Interviewer: This site mixes greasy side chains with charged ones and exposed backbone, much of it in loops. How does a binder cover the nonpolar parts while leaving the polar groups with partners?

Designer: That is the problem posed by the target, a dinitrogenase iron-molybdenum cofactor biosynthesis domain-containing protein from Methanocella. All structures and outcomes here are computed predictions, and none has experimental confirmation.

Interviewer: The target sequence is: MTRLAAPVSSPEGPGSTVSDHFAMSEDFAILEAEGDRIVSIEFAHNEKADDTKAAEFIADKGVEVVLAGRIGSCMTRIFHERGIKIFCGAEGTVEEAFKQYVAGRLMEVSPNPYQL

The starting design, an 84-residue minibinder, is: SPNLSFDEYMELIRPVLGYTLDLILRHIRAGQIDEAMSRKFIRLAVFNAFEDDPHVSPELKERFAQRYWEIYRDEILRAIGENQ

Predicted structure:
């Protein structure tokens, strides 16, 4: 079982659209997955706050992976400090983003601080 | 810094784009991405690098992405050809 998070524009189930700008999202899909199959999707709401608080909110959900459109260095640092992997370039719905992730079509943001 | 030249910005993000090239080549060799996706990865790396910087316009980011595609294009296309 892998727990994943993705920012969404509104919580509408597997058809929820992944938000393009991570830091501006107040709603997040929390996925439980087994291999290439989504087992469950739940939603979490976090009232808009700074990038640090948003990233800590998601990290506190115990997610192992974040799926994102674009993501900045502040949130990236926090997730990596918590051992959370980040895959960016996600497009479309949460279900479509998960399929992109499984297919190896999302770009993993380097955990290496020398990604300079 | 808002006073950097085009070439200075290009140099600033070169390490991130170099790492991105290595990632692209690994995905190509695994049969996971094609040319179109490789260009998307380059664009995404550029946009992520400046996501927190409101002084770098979307138009300027597109120019950086196009320039890095031109720099890496031959190596990427060669890798795609070798994977076939």
């Amino acid at each position: 079982m892998t727990r994943l998070a993705a920012p969404v524009s509104s919580p509408e189930g597997p058809g929820s659209t992944v938000s393009d700008h991570f830091a501006m999202s107040e709603d997040f899909a929390i996925l439980e997955a087994e291999g290439d199959r989504i087992v469950s999707i739940e939603f979490a709401h976090n009232e808009k706050a700074d990038d640090t608080k948003a990233a800590e909110f998601i990290a506190d959900k115990g997610v192992e992976v974040v799926l994102a459109g674009r993501i900045g260095s502040c949130m990236t640092r926090i997730f990596h400090e918590r051992g959370i992997k980040i895959f960016c370039g996600a497009e479309g719905t949460v279900e479509e983003a998960f399929k992109q992730y499984v297919a190896g079509r999302l770009m993993e943001v380097s955990p290496n601080p020398y990604q300079l | 810094s808002p006073n950097l030249s085009f070439d200075e910005y290009m140099e600033l993000i070169r390490p991130v784009l170099g790492y991105t090239l290595d990632l692209i080549l690994r995905h190509i060799r695994a049969g996971q991405i094609d040319e179109a996706m490789s260009r998307k990865f380059i664009r995404l790396a550029v946009f992520n690098a400046f996501e927190d910087d409101p002084h770098v316009s979307p138009e300027l980011k597109e120019r950086f992405a196009q320039r890095y595609w031109e720099i890496y294009r031959d190596e990427i296309l060669r890798a795609i050809g070798e994977n076939q």

How do they meet?

Designer: The binder's first helix lies along the target's stretch from Gly104 to Ser110. Its second helix covers target Arg105, Leu106, Met107 and Cys88, and the following loop reaches target His21 and Arg70 to Cys74. Each mutant carries one substitution in the binder and is compared with the running best.

Interviewer: Take A49W. Ala49, in the second helix, has no steady contact with the target.

Designer: The mutant comes out ahead in the prediction and becomes the running best. Trp49 only grazes target Tyr114, while binder Asp52 stops resting on target Gly72. The large ring may cover surface that alanine cannot reach, though so light a contact explains little.

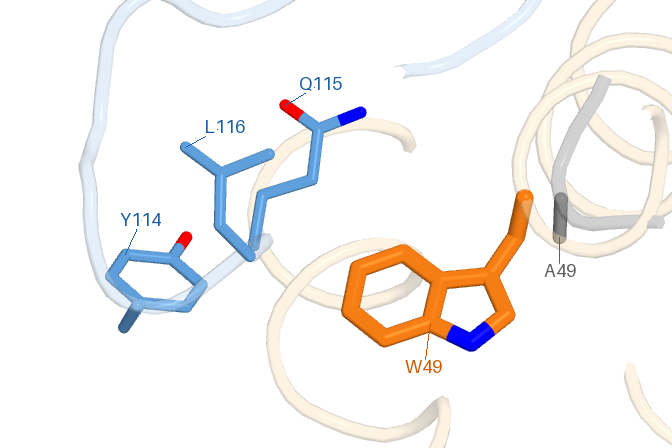
A49W near target Tyr114, Gln115 and Leu116, with the old side chain in gray, the new one in orange and target residues in blue. Dashes in these pictures mark polar contacts in a single prediction; the description keeps to bonds found in a majority of the models.

Interviewer: What about L12A? Leu12, in the first helix, also lacks a steady partner on the target.

Designer: Predicted binding is about the same, so leucine stays. Ala12 just brushes target Leu116, and the position seems to contribute little.

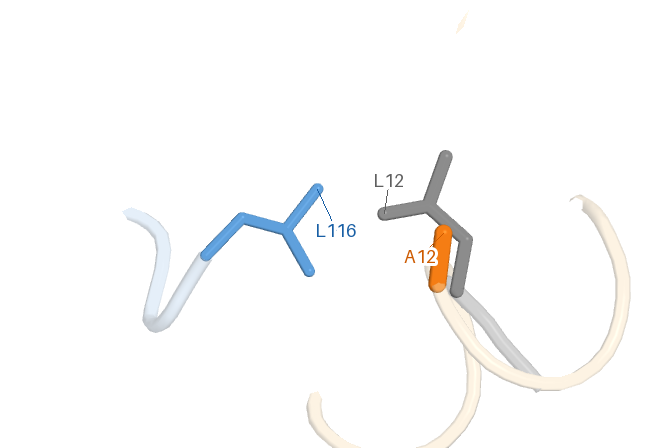
L12A beside target Leu116.

Interviewer: Leu44, in the second helix, sits against target Cys88, Gly89 and Met107. What does L44Y do?

Designer: It is predicted to impair binding and is dropped. Tyr44 lies against target Gly69, Arg70 and Gly89, leaving Cys88 and Met107. Binder Trp49 picks up target Asn112, but binder Tyr19 and Lys40 lose hydrogen bonds to the target backbone. Tyrosine is probably too long for the spot leucine fills.

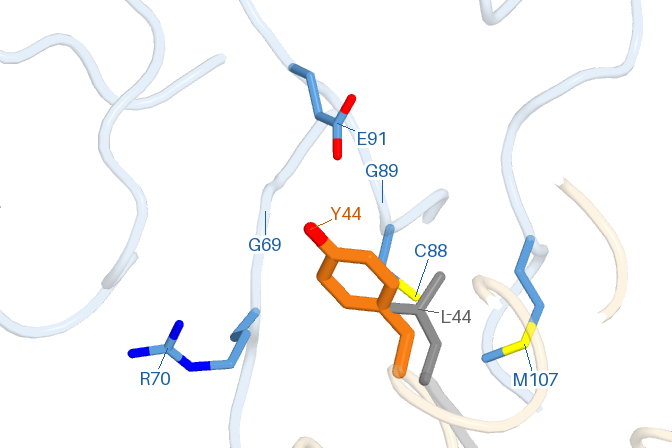
L44Y with target Gly69, Arg70, Cys88, Gly89 and Met107.

Interviewer: Binder Asp52, in the loop after that helix, hydrogen-bonds to the backbone of target Ser73 but sits near the like charge of target Asp51. How does D52L fare?

Designer: It is less likely to bind, by the model, so aspartate stays. Leu52 finds no steady partner, and binder Glu51 loses its salt bridge to target Arg70. Those polar interactions apparently matter more than relief from the repulsion.

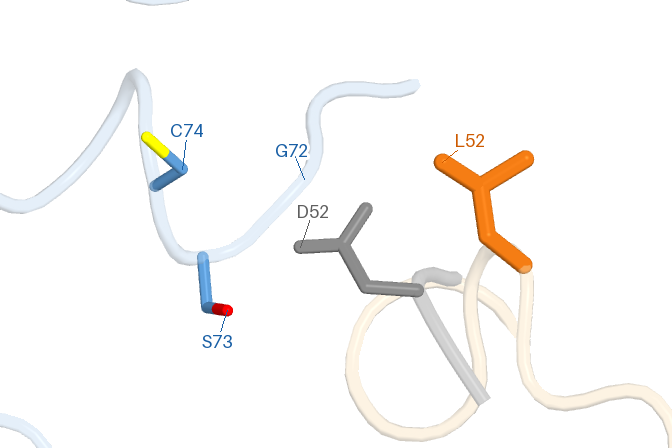
D52L near target Gly72, Ser73 and Cys74.

Interviewer: Met37, in the second helix, leans on target Arg105. And with M37L?

Designer: This is predicted to improve binding, and it joins Trp49 in the running best. Leu37 leans on the same arginine, so the contacts do not explain the gain. Perhaps the less flexible leucine fits against the arginine's hydrocarbon stem at a lower cost in motion.

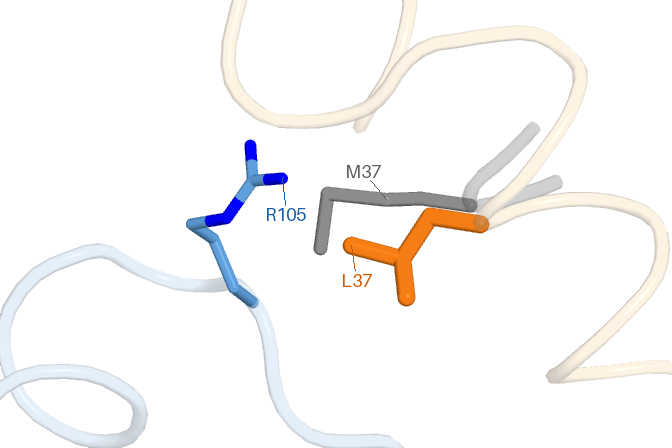
M37L against target Arg105.

Interviewer: One turn along, Phe41 covers target Arg105, Leu106 and Met107. What happens with F41I?

Designer: The mutant falls far behind in the prediction and is discarded. The model cannot place the binder with confidence, so there are no new contacts to describe. A short, branched side chain presumably cannot stand in for a broad ring here.

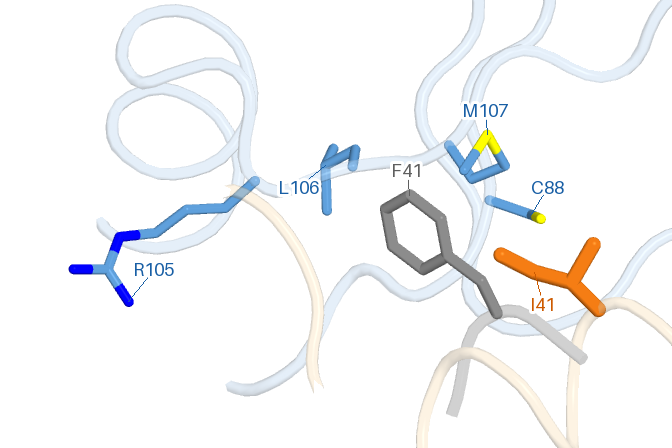
F41I with target Cys88, Arg105, Leu106 and Met107.

Interviewer: L37E puts an acid where Leu37 touches target Arg105. What follows?

Designer: It is far less likely to bind, by the model, and leucine stays. Glu37 does form a salt bridge with the arginine, and the binder gains contacts around target Asn112 to Tyr114. However, binder Gln32 loses its backbone hydrogen bond to Arg105, and binder Tyr19 loses its bond to target Glu108. The ion pair may not repay the cost of stripping water from a carboxylate.

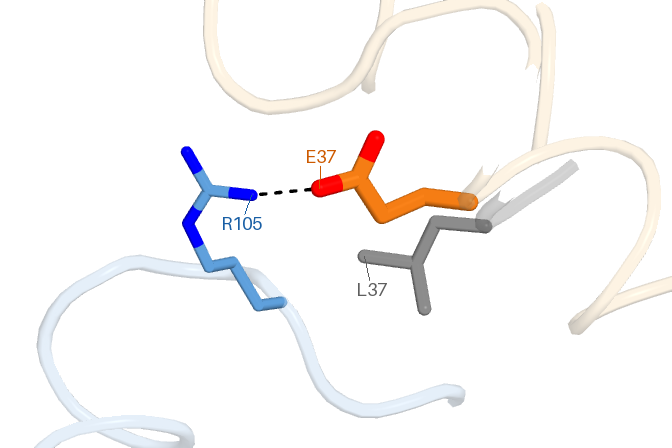
L37E beside target Arg105.

Interviewer: F41W enlarges the ring lying over target Arg105, Leu106 and Met107. How does that go?

Designer: The mutant is more likely to bind, by the model, and takes over as the running best. Trp41 touches the same residues, although binder Lys40 and Leu44 no longer press on target Gly89. The wider indole probably covers this patch more fully.

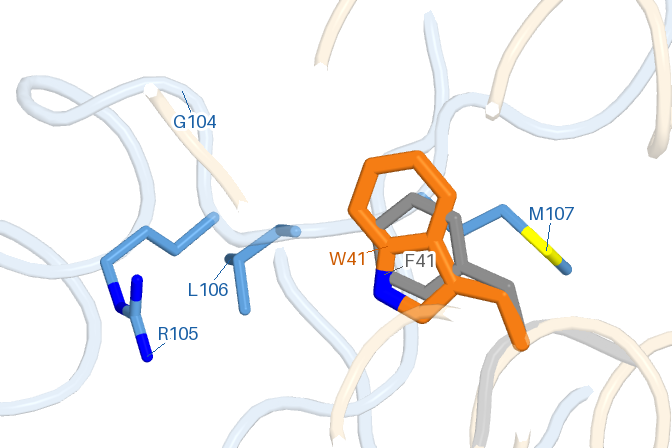
F41W with target Gly104, Arg105, Leu106 and Met107.

Interviewer: Its neighbor Lys40 hydrogen-bonds to the backbone of target Gly89 and forms a salt bridge with target Glu91. What about K40Y?

Designer: The prediction hardly moves, and lysine is retained. Tyr40 only skims those residues, which suggests that the lysine's polar interactions are dispensable.

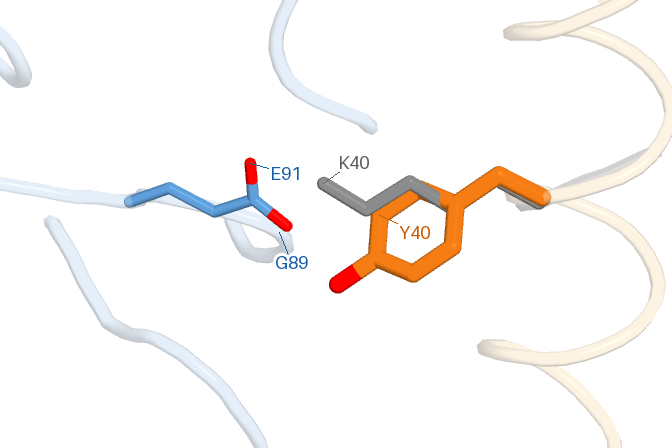
K40Y near target Gly89 and Glu91.

Interviewer: W41M puts a flexible chain in place of the ring spanning target Arg105 to Met107. The result?

Designer: It is predicted to impair binding severely, so tryptophan stays. Met41 reaches only Met107, and binder Tyr19 and Lys40 lose their hydrogen bonds to the target backbone. Together with the isoleucine result, this suggests that the patch needs a broad aromatic face, and that being nonpolar is not enough.

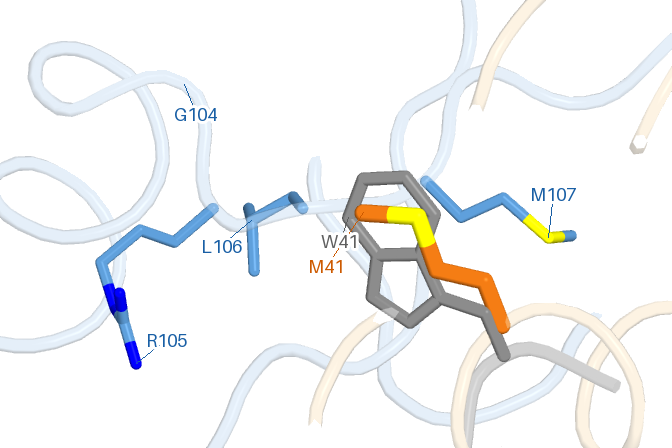
W41M with target Gly104, Arg105, Leu106 and Met107.

Interviewer: In the first helix, Tyr19 hydrogen-bonds to the backbone of target Glu108 and rests on target Ser110. What does Y19S do?

Designer: It comes out about level in the prediction and is not adopted. Ser19 has no steady target contact. The tyrosine's hydrogen bond disappears in several mutants that fall behind, but this suggests that its loss alone is not the cause.

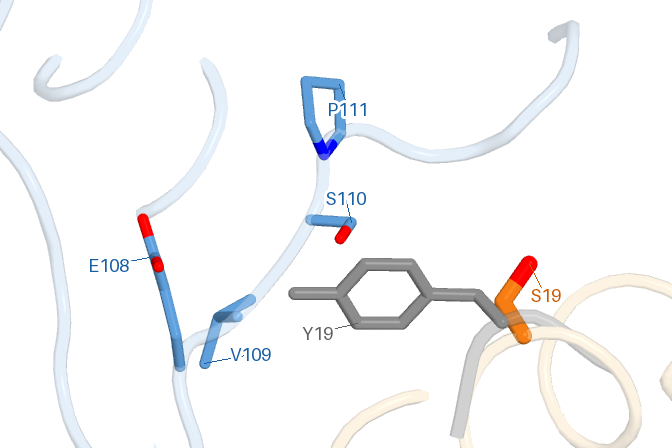
Y19S near target Glu108, Val109, Ser110 and Pro111.

Interviewer: And Y19L, with a nonpolar group replacing the ring that meets target Glu108 and Ser110?

Designer: By the model, it is about as likely to bind, and tyrosine remains. Leu19 barely reaches target Tyr114. Elsewhere, binder Phe47 settles on target Arg70 and binder Asp52 bonds to the backbone of target Cys74, with no net benefit.

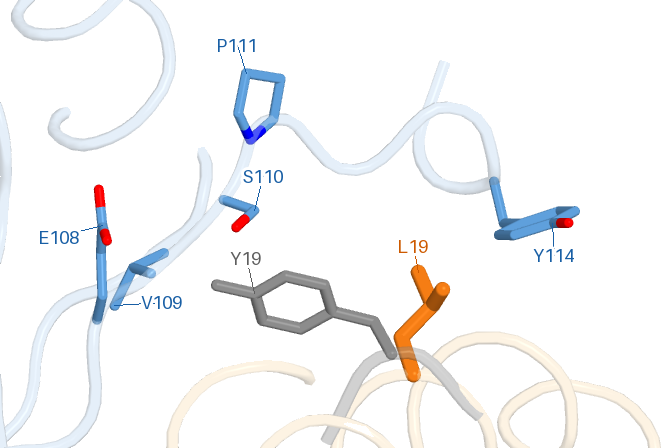
Y19L with target Glu108, Ser110 and Tyr114.

Interviewer: Gln32, in the loop between these helices, touches target Gly104 and makes a backbone hydrogen bond to target Arg105. How about Q32L?

Designer: Predicted binding is essentially unchanged, so glutamine stays. Leu32 keeps the hydrogen bond, as a main-chain interaction allows. Both it and binder His27 lose touch with Gly104, perhaps offset by new packing on target Gly89 and Pro111.

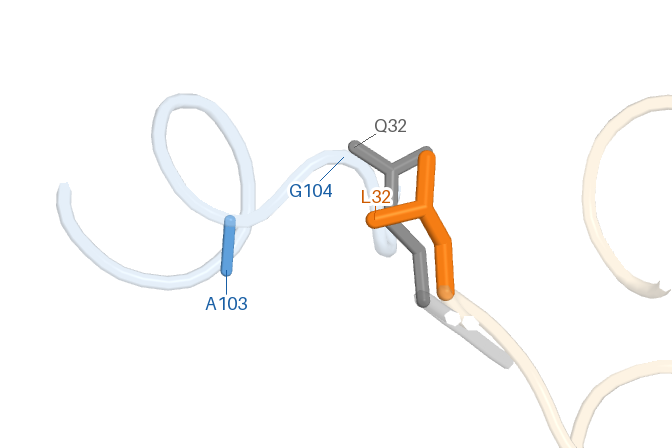
Q32L beside target Ala103 and Gly104.

Interviewer: Leu23, in the first helix, lies against target Met107 and Glu108. What comes of L23F?

Designer: That mutant comes out behind in the prediction and is set aside. Phe23 keeps the same partners, but binder Leu44 shifts from target Cys88 and Met107 to Gly89, and binder Tyr19 loses its hydrogen bond. The ring may crowd the packing around Met107.

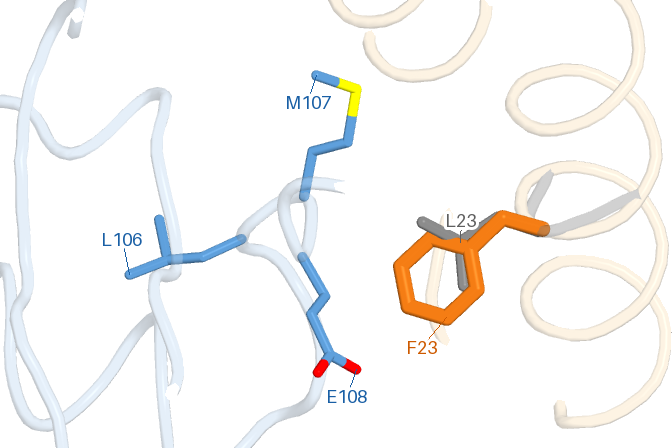
L23F with target Leu106, Met107 and Glu108.

Interviewer: Val16, in the same helix, contacts target Gln115. What if it turns polar, with V16N?

Designer: The model sees no real difference, and valine is kept. Asn16 touches target Pro113 instead, and binder Asn48 gains a backbone hydrogen bond to target Tyr114. This edge of the site seems to allow more than one arrangement.

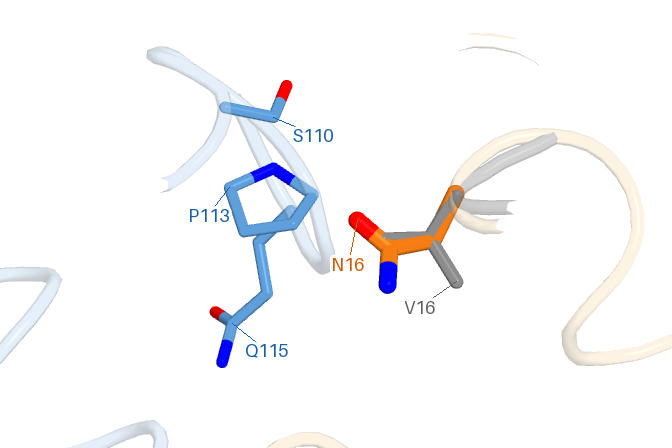
V16N near target Ser110, Pro113 and Gln115.

Interviewer: K40R keeps the positive charge where Lys40 bonds to target Gly89 and Glu91. How does it compare?

Designer: The two are roughly even in the prediction, so lysine stays. Arg40 preserves the hydrogen bond and salt bridge and also packs against both residues. Since tyrosine does about as well, the position appears tolerant.

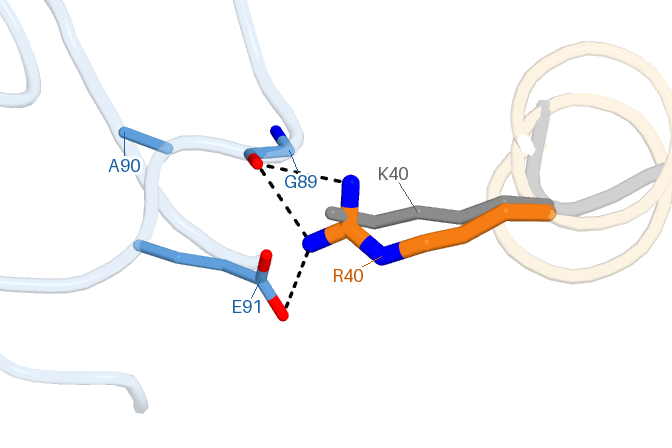
K40R with target Gly89, Ala90 and Glu91.

Interviewer: L37F places a ring where Leu37 meets target Arg105. What is the outcome?

Designer: The substitution is predicted to impair binding and is not kept. Phe37 spreads over target Arg105, Leu106 and Met107, while binder Trp41 loses contact with Arg105, and binder Tyr19 and Lys40 lose hydrogen bonds. The rings probably compete for one patch, and new contacts near target Pro113 and Tyr114 do not compensate.

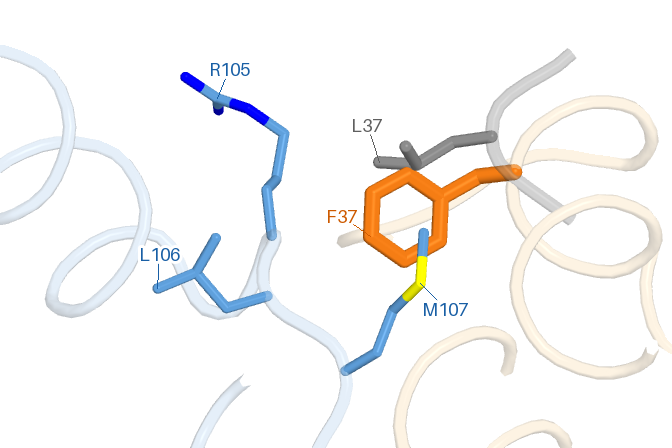
L37F with target Arg105, Leu106 and Met107.

Interviewer: Pro15, in the first helix, rests on target Tyr114. What about P15E?

Designer: It leaves predicted binding much as it was, and proline remains. Glu15 only brushes target Pro113, so the contact with Tyr114 seems to count for little.

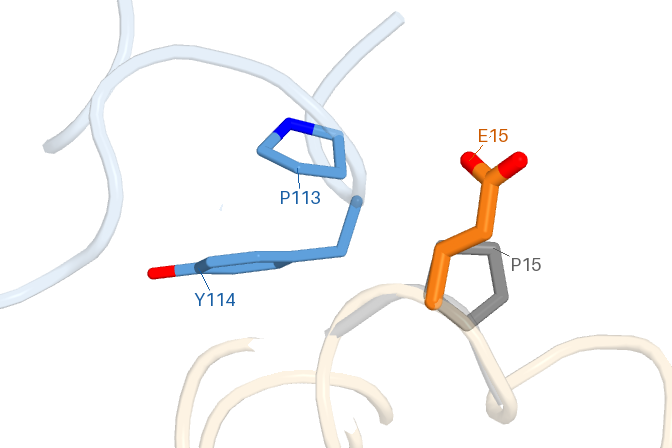
P15E near target Pro113 and Tyr114.

Interviewer: Y19I puts a branched side chain where Tyr19 meets target Glu108 and Ser110. How does it fare?

Designer: It comes out neither ahead nor behind in the prediction, and tyrosine stays. Ile19 lightly touches target Ser110 and Asn112, while binder Phe47 and Asp52 gain the same contacts as with Y19L. The position seems indifferent among the side chains tried.

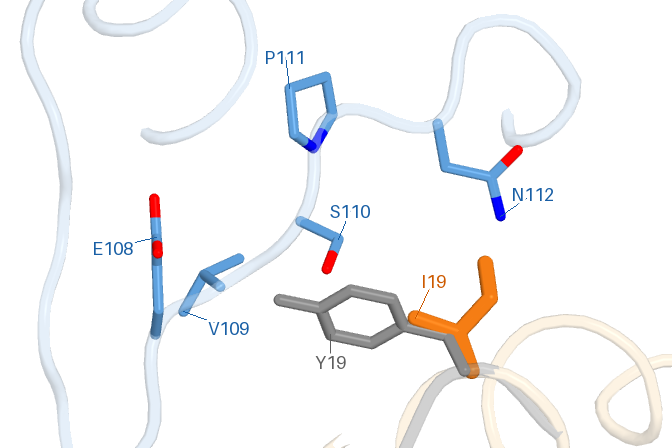
Y19I with target Glu108, Ser110 and Asn112.

Interviewer: Which design is best overall?

Designer: The one carrying A49W, M37L and F41W. It comes out far ahead of the start in the prediction, with a confidently modelled interface in which Trp49 now rests on target Gln115.

Its sequence is: SPNLSFDEYMELIRPVLGYTLDLILRHIRAGQIDEALSRKWIRLAVFNWFEDDPHVSPELKERFAQRYWEIYRDEILRAIGENQ

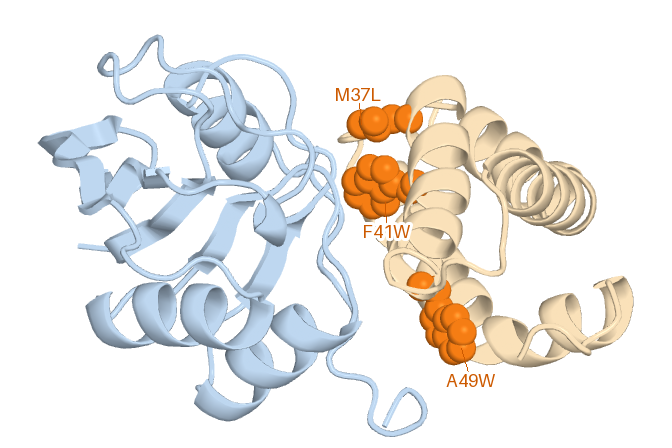
The whole final complex, with the target in pale blue, the binder in pale orange and the side chains that differ from the start as orange spheres.

Interviewer: So what does this target want from a binder?

Designer: The predictions favor a close nonpolar fit over target Arg105, Leu106 and Met107. That calls for a broad aromatic at binder position 41, preferably tryptophan, with leucines at 23, 37 and 44 around it. They also favor tryptophan over alanine at 49, and aspartate over leucine at 52, in the loop where binder Glu51 pairs with target Arg70. Binder positions 12, 15, 16, 19, 32 and 40 tolerate the substitutions tried without a predicted gain. What the predictions disfavor is isoleucine or methionine at 41, the aromatic rings tried at 23, 37 and 44, and an acid at 37, even with an arginine there to pair with it.